# Nanobody substitutions against nucleoid-associated protein CL889_04565

This site asks a binder to cope with both charge and bare backbone. Aspartates and glutamates spread across its helices and loops, leucines and a valine lie among them, and a glycine-rich turn offers little but main chain. The target is nucleoid-associated protein CL889_04565 from the Terrabacteria group, possibly a single domain of it.

Target sequence: MKWKQPQPKGNRNLLKQAQQIQSQIAKAQEEMDIAKVESSAGGGAVKVIATGKQTIDSITIDPSVIDAEDIDLLQDLIMTAVNDALEKSKALVNERMGAITGGLGLPGIL

Starting nanobody (VHH): EVQLVESGGGLVQAGGSLRLSCAASGFTISLNLVYWYRQAPGKEREWVAAILRSGRTRYADSVKGRFTISRDNSKNTVYLQMNSLKPEDTAVYYCNVAKRGPSGRIRDYWGQGTQVTVSS

Co-folded model of the target and the binder:
């Protein structure tokens, strides 16, 4: 003789919370895809805007820093501004995702 | 310690002259890109003049022919000679150095600024 074992109501509440967290993560990812951050170097002579997708949206270079006899300086300024912008983009995304996963205390959710 | 100290600002009549100084300590100023910037109340900061590591100079259109940037390596100092001053030149003037920091990245260092006021 077989009989069905009732499912505990607590399992349905955990599933609902997991679905809510997955929805919050999806919404946060959409927000980060369009988010923009800015960095600069050389007093603003080089400015870089990056997206939350870890892409470079724009690079602006003021002609005042351009010198054919010192290309290395321009390269260093560009690399600095780009790397700083990408670090800001990564930090922004990590803070947003960390607030969703760490602030709710749900086991097994990352 | 890296420091920049601006001096030479003040009140001057239109048509007058001032010379600003940016004294550097803790590094060699001639090995670095040096800018003069200015900021008027309620406006964005704008560059004015630059002296490149090569010694080549650059100027914003609004100051060409009136301002001259120079450096004296023996005094570790950059100057901004400002002639034919106009009320529109009224601002706080800042010196900026773009220098490689400990991380290997170029970092901006700023002085505290010096006030220039040009009366009509």
């Amino acid at each position: 003789m077989k009989w069905k074992q009732p499912q505990p109501k607590g399992n349905r509440n955990l599933l609902k919370q997991a679905q809510q967290i997955q929805s919050q993560i999806a919404k946060a990812q959409e927000e980060m895809d369009i988010a923009k951050v800015e960095s600069s170097a050389g007093g603003g002579a080089v400015k870089v805007i990056a997206t939350g997708k870890q892409t470079i949206d724009s690079i602006t270079i003021d002609p005042s820093v351009i010198d054919a006899e010192d290309i290395d300086l321009l390269q260093d300024l560009i690399m600095t501004a780009v790397n700083d912008a990408l670090e800001k983009s990564k930090a922004l995304v990590n803070e947003r995702m960390g607030a969703i996963t760490g602030g709710l205390g749900l086991p097994g959710i990352l | 310690e890296v420091q920049l100290v601006e001096s030479g600002g003040g009140l001057v009549q239109a048509g007058g002259s001032l010379r600003l100084s940016c004294a550097a300590s803790g590094f060699t100023i001639s090995l670095n890109l040096v800018y003069w910037y200015r900021q008027a109340p309620g406006k964005e900061r704008e560059w004015v003049a630059a002296i490149l590591r090569s010694g080549r100079t650059r100027y914003a259109d609004s100051v060409k022919g009136r301002f001259t940037i120079s450096r004296d390596n023996s005094k570790n100092t950059v100057y901004l000679q400002m002639n034919s001053l106009k009320p529109e030149d009224t601002a706080v003037y800042y010196c900026n150095v773009a220098k490689r920091g400990p991380s290997g990245r170029i970092r901006d260092y700023w002085g505290q600024g010096t006030q220039v006021t040009v009366s009509s």

Nothing here is measured: all structures and binding effects are computational predictions. Numbering runs sequentially along each chain, rather than by an antibody scheme. Every substitution is in the binder, and each mutant is compared with the parent, the best design up to that point.

## L31R

L31R on the target: probable improvement in predicted binding. Neither leucine nor arginine at this CDR1 position holds a lasting contact with the target. Extra positive charge may suit the acidic surface at a distance, but the contacts do not explain the gain. R31 is carried forward.

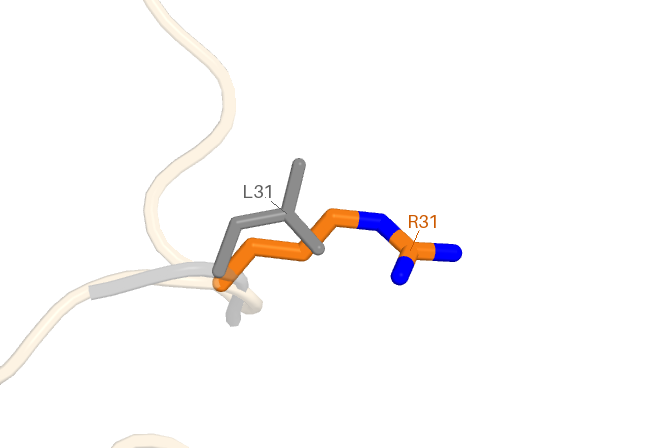
L31R, with the old side chain gray and the new one orange; target residues, blue in these close-ups, are too distant to appear here. In every panel, a dashed line is a polar contact in that particular model; the discussion ignores those that don't recur across predictions.

## L33V

In the L33V mutant, predicted binding is far weaker than in the parent. The CDR1 leucine rests against target L73, whereas the mutant cannot be placed reliably. Valine is also hydrophobic, but is probably too short to reach this partner.

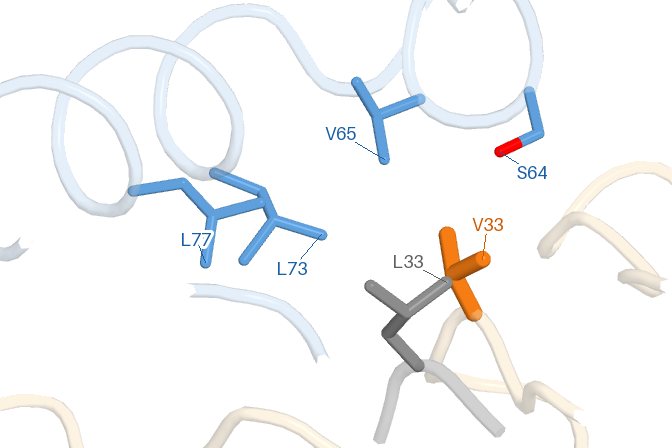
L33V beside target S64, V65, L73 and L77.

## N96Y and R105T

With N96Y and R105T, both in CDR3, the binder is predicted to bind far more weakly than the parent. N96 only grazes target G42 and G43, while R105 lies along target T80 and N83 and forms salt bridges with D84 and E87. No dependable complex emerges. Lost charge pairing or added bulk near the glycines could be responsible.

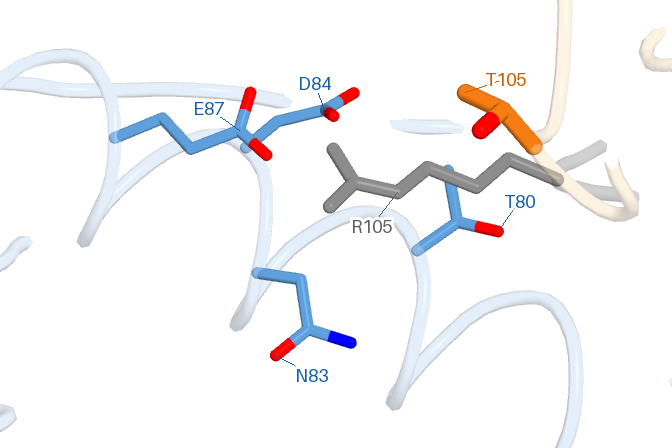
R105T laid onto the parent's pose, near target T80, N83, D84 and E87.

## R105K

Introduced alone, R105K is a large setback for predicted binding. Lysine keeps the charge but sustains none of arginine's contacts with target T80, N83, D84 and E87. The longer reach and broad hydrogen-bonding edge of the guanidinium group seem necessary here.

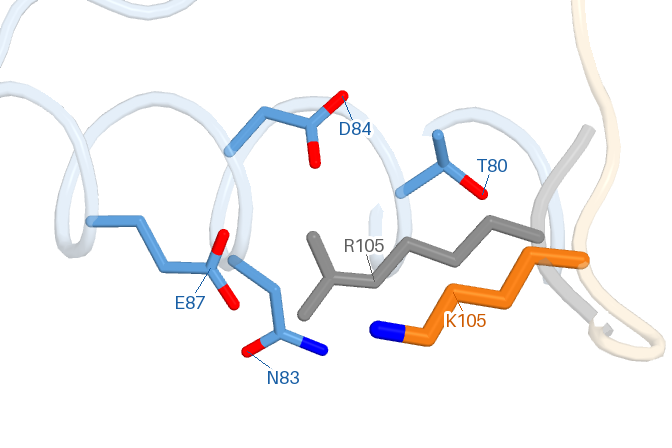
R105K beside target T80, N83, D84 and E87.

## R53Y and I106Y

What R53Y and I106Y do to modelled binding is weaken it greatly. In the parent, CDR2 R53 pairs with target D70 and leans on L73. CDR3 I106 sits against target D76 and L77, with its backbone hydrogen-bonded to T80. The mutant's placement is uncertain. One tyrosine removes a charge and the other may crowd the helix, but their effects cannot be separated.

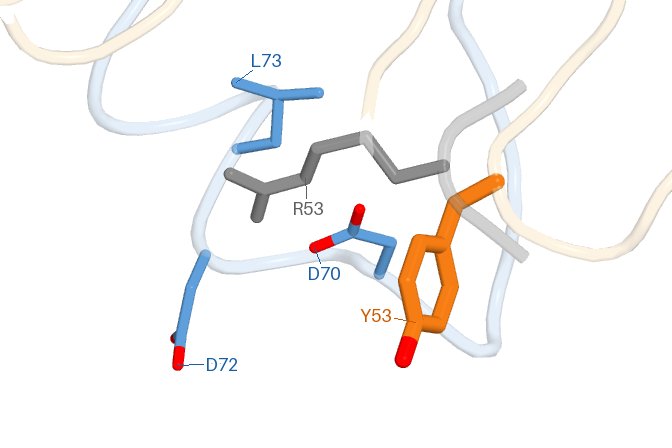
R53Y beside target D70, D72 and L73.

## S54V and D108P

S54V with D108P on the target: probable severe impairment of predicted binding. CDR2 S54 hydrogen-bonds to target D67, and CDR3 D108 fits against target A41 and G42 while bonding to the backbone of G42 and G43. The mutant has no trustworthy docking geometry. Both new side chains lack hydrogen-bonding groups, and proline also constrains the loop, so either could be at fault.

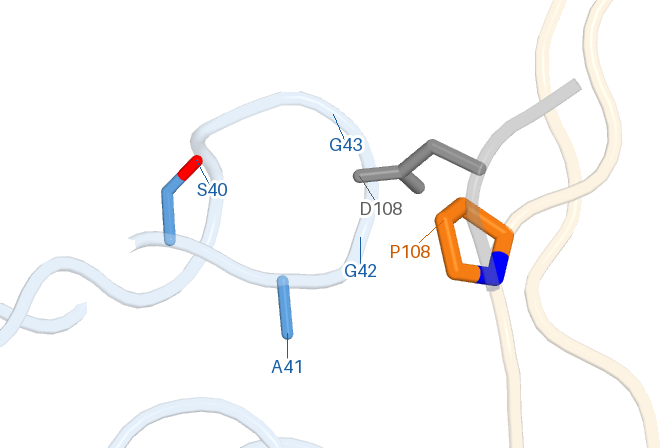
D108P beside target S40, A41, G42 and G43.

## D108S

In the D108S mutant, computed binding is far weaker than in the parent. The complex is again poorly defined, this time from a single change. A short hydroxyl apparently cannot replace the carboxylate against the backbone of target G42 and G43. Even an acidic target can have a place for an acidic binder residue.

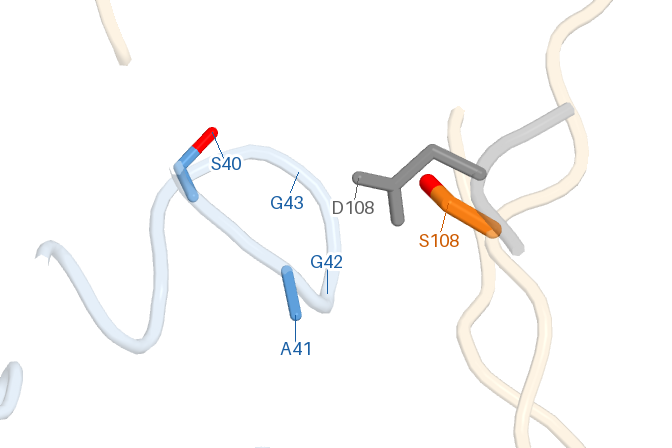
D108S beside target S40, A41, G42 and G43.

## Y35E and S54G

The mutant carrying Y35E and S54G is expected to bind far more weakly than the parent. CDR1 Y35 covers target A45 and S64 and hydrogen-bonds to S64, while glutamate only brushes G42, G43 and S64. G54 gives up the bond to target D67, and framework W47 loses its hold on target D62. With both halves of the change removing contacts, neither can be singled out.

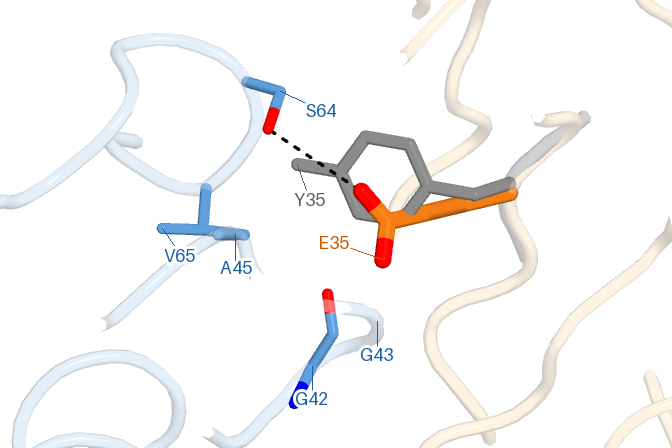
Y35E beside target G42, G43, A45, S64 and V65.

## L33Y and R58N

Introduced together, L33Y and R58N are a large setback for predicted binding. In the parent, L33 meets target L73, and CDR2 R58 lies against target S64 and bonds to the backbone of I66. The mutant yields no reliable arrangement. Tyrosine may be too bulky or asparagine too short; this pair cannot tell which.

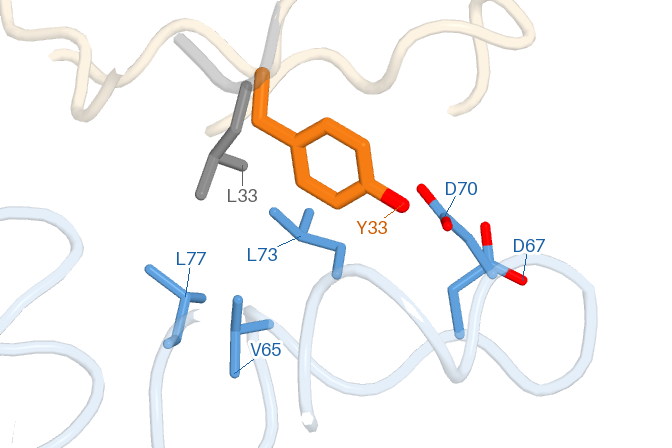
L33Y laid onto the parent's pose, near target V65, D67, D70, L73 and L77.

## L52Y and D108M

What L52Y and D108M do to computed binding is weaken it sharply. CDR2 L52 normally rests against target D67, but the mutant's position is unresolved. Methionine, like serine and proline, removes the carboxylate that binds the target's glycine turn. That loss may be sufficient, leaving the effect of Y52 unknown.

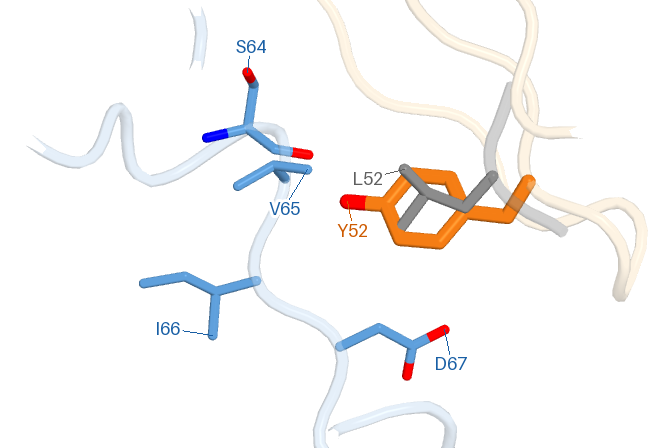
L52Y laid onto the parent's pose, near target S64, V65, I66 and D67.

## Y35H

Y35H on the target: probable impairment of predicted binding. Histidine keeps the hydrogen bond to target S64 but not tyrosine's snug fit against A45 and S64. Binder L33 gains target V65, while framework W47 loses D62 and framework Y37 loses its bond to the G42 backbone. The larger ring seems to help seat its neighbours.

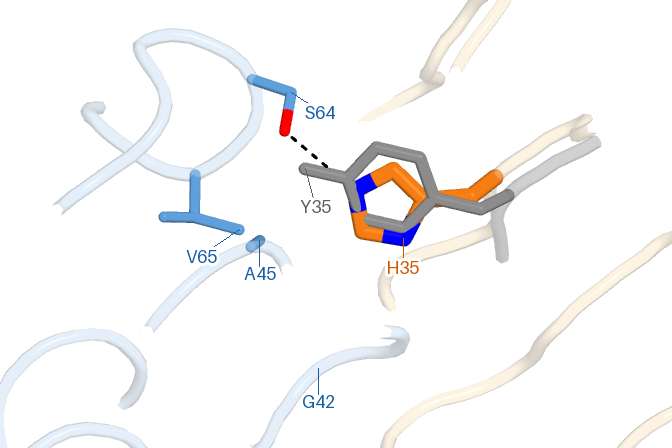
Y35H beside target G42, A45, S64 and V65.

## A98T

In the A98T mutant, modelled binding is weaker than in the parent. The CDR3 alanine only skims target G42 and L77, whereas threonine presses against G42. Meanwhile, binder I106 loses target L77 and binder R107 loses its salt bridge to D84. The branched side chain may nudge CDR3 out of place.

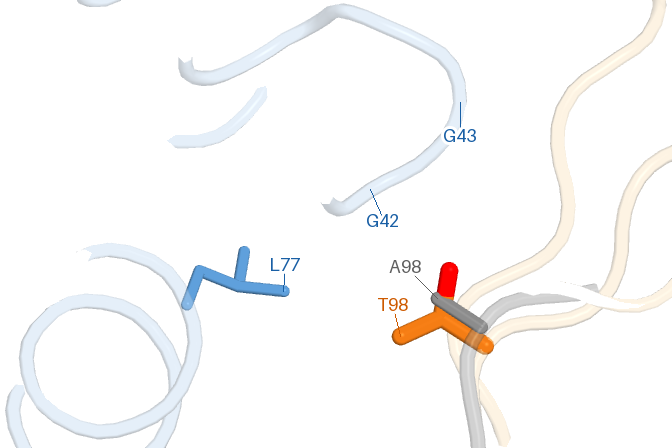
A98T beside target G42, G43 and L77.

## G104R

The G104R mutant is predicted to bind more strongly than the parent. Glycine at this CDR3 position has no lasting partner, while arginine lies against target D76 and forms a salt bridge with it. Binder I106 also settles against target T80. These gains apparently outweigh the lost bridge between binder R107 and target D84. R104 is carried forward.

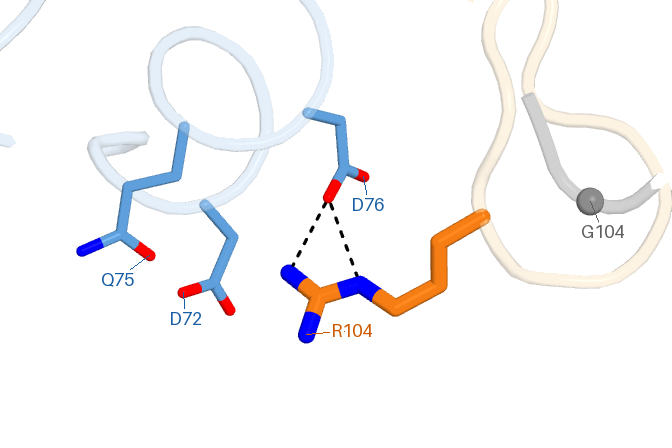
G104R beside target D72, Q75 and D76.

## R53F and N96D

Introduced together, R53F and N96D are a large setback for computed binding. F53 still touches target L73, but a backbone hydrogen bond replaces the salt bridge to D70. D96 adds negative charge and only grazes target G43. Binder Y35 gains target V65 and L52 gains D70 and L73, yet the W47–D62 and W110–G43 packing and the S54–D67 bond (binder first) disappear. Poorer charge matching is a plausible cause, with neither substitution isolated.

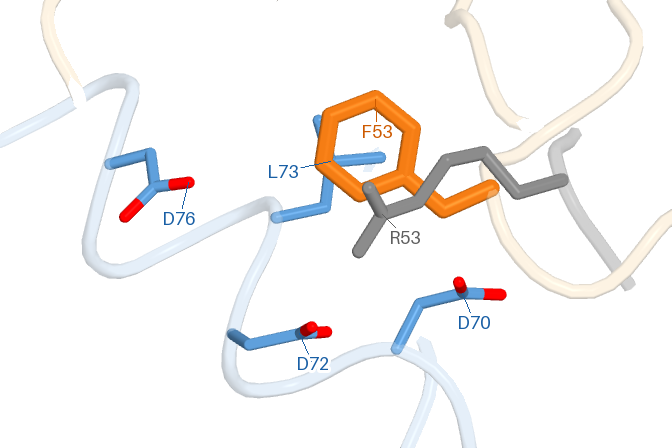
R53F beside target D70, D72, L73 and D76.

## S54T and R100T

What S54T and R100T do to predicted binding is strengthen it. T54 retains the hydrogen bond to target D67 and adds contact with E69. CDR3 T100 gives up arginine's salt bridge to target D76, perhaps affordable because R104 already pairs there. Binder L33 gains target V65, and binder R56 loses its bridge to E69. The credit cannot be divided, and both threonines are carried forward.

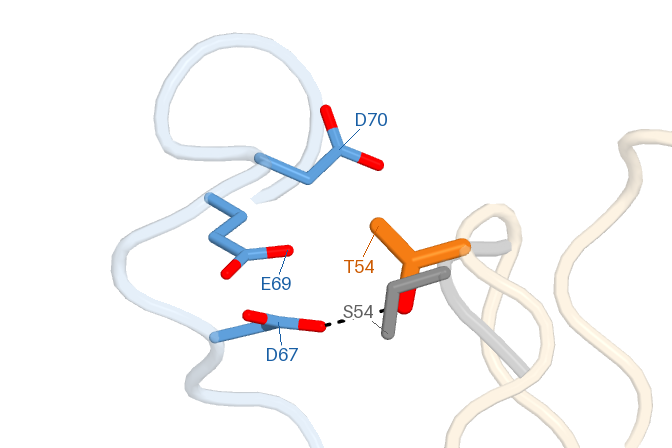
S54T beside target D67, E69 and D70.

## T28I and R56K

T28I with R56K on the target: probable wash for predicted binding. CDR1 position 28 stays clear of the target with either residue. In CDR2, K56 keeps arginine's bridge to target D67, lies against it and also pairs with E69. Binder L33 loses V65 and T54 loses E69, which may offset the gain. The parent is retained.

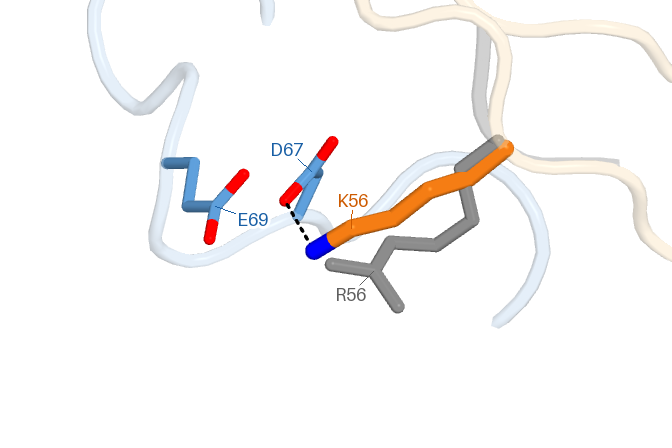
R56K beside target D67 and E69.

## N32H

In the N32H mutant, modelled binding is about as strong as in the parent. Neither CDR1 side chain engages the target steadily, and the loss of contact between binder L33 and target V65 has no evident cost. N32 stays.

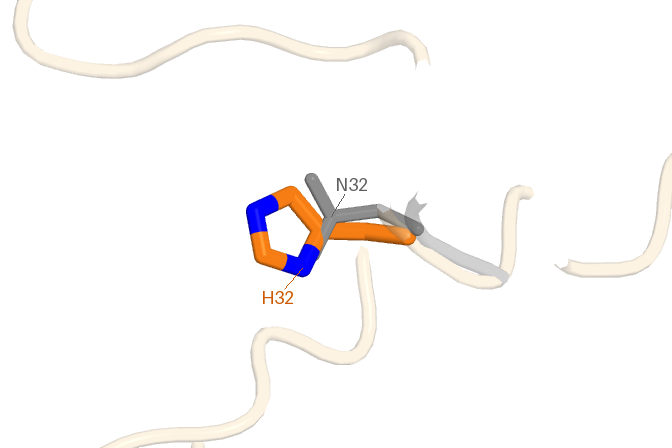
N32H, with no target residue near enough to be drawn.

## R58N

The R58N mutant is expected to bind about as strongly as the parent. Asparagine stays against target S64 and bonds to its backbone instead of that of I66, while binder R56 loses its bridge to D67. This tolerance points to L33Y as the likelier problem in the earlier pair, although the parent has since changed. R58 stays.

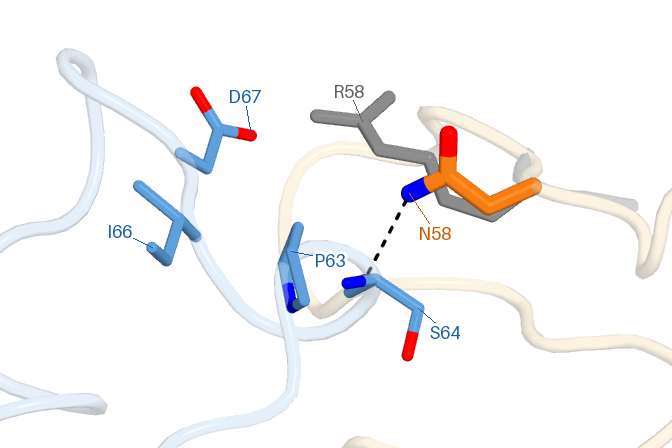
R58N beside target P63, S64, I66 and D67.

## R56K

Introduced alone, R56K is a neutral change for predicted binding. Lysine again lies against target D67 and bridges D67 and E69, where arginine bridges only D67. Unlike position 105, this one seems to accept either cation. The parent is retained.

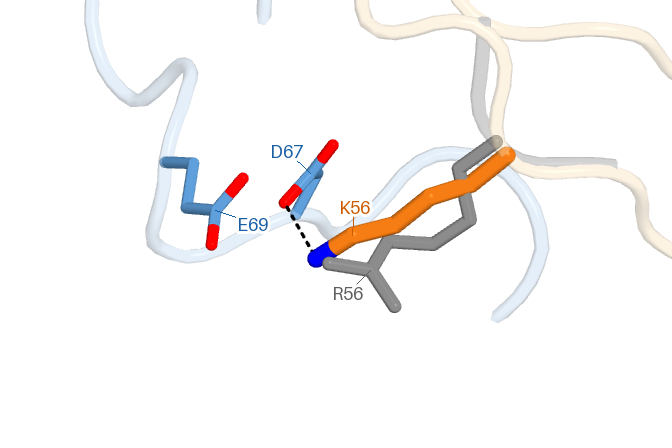
R56K as a single substitution, beside target D67 and E69.

## The resulting design

The best design carries L31R, S54T, R100T and G104R. It is predicted to bind far better than the starting nanobody, with moderate confidence in the modelled interface.

Final sequence: EVQLVESGGGLVQAGGSLRLSCAASGFTISRNLVYWYRQAPGKEREWVAAILRTGRTRYADSVKGRFTISRDNSKNTVYLQMNSLKPEDTAVYYCNVAKTGPSRRIRDYWGQGTQVTVSS

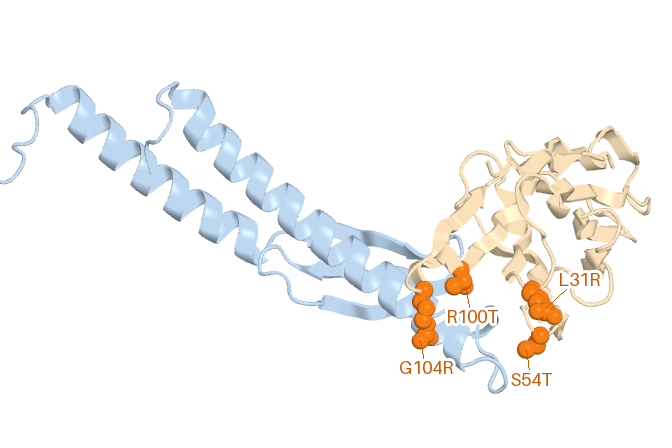
The final complex, with the target pale blue, the binder pale orange and side chains that differ from the start as orange spheres.

## What the target wants from a binder

The predictions favor well-placed positive charge along the target's acidic helix: arginine at binder 104 for D76, and arginine specifically at 105 for D84 and E87, with I106 fitting against D76, L77 and T80. At the acidic loop they favor a hydroxyl at 54 and arginine or lysine at 56 for D67, and probably arginine at 53 for D70. The evidence for 53, 54 and 106 comes only from paired substitutions. Arginine at 31 is also favored, without direct contact.

The target's glycine turn calls for aspartate at binder 108, supported by framework Y37, R45 and W110, and for a small residue at 98. Leucine at 33 suits target V65 and L73, while tyrosine at 35 suits A45 and S64, alongside W47 at D62. Positions 28, 32 and 58 tolerate the changes tried.

The predictions argue against shortening L33, shrinking Y35, enlarging A98, and replacing R105 or D108. Large aromatics in place of interface residues appear only in much weaker paired mutants and deserve caution. A new contact tends to help only when the surrounding interface stays seated.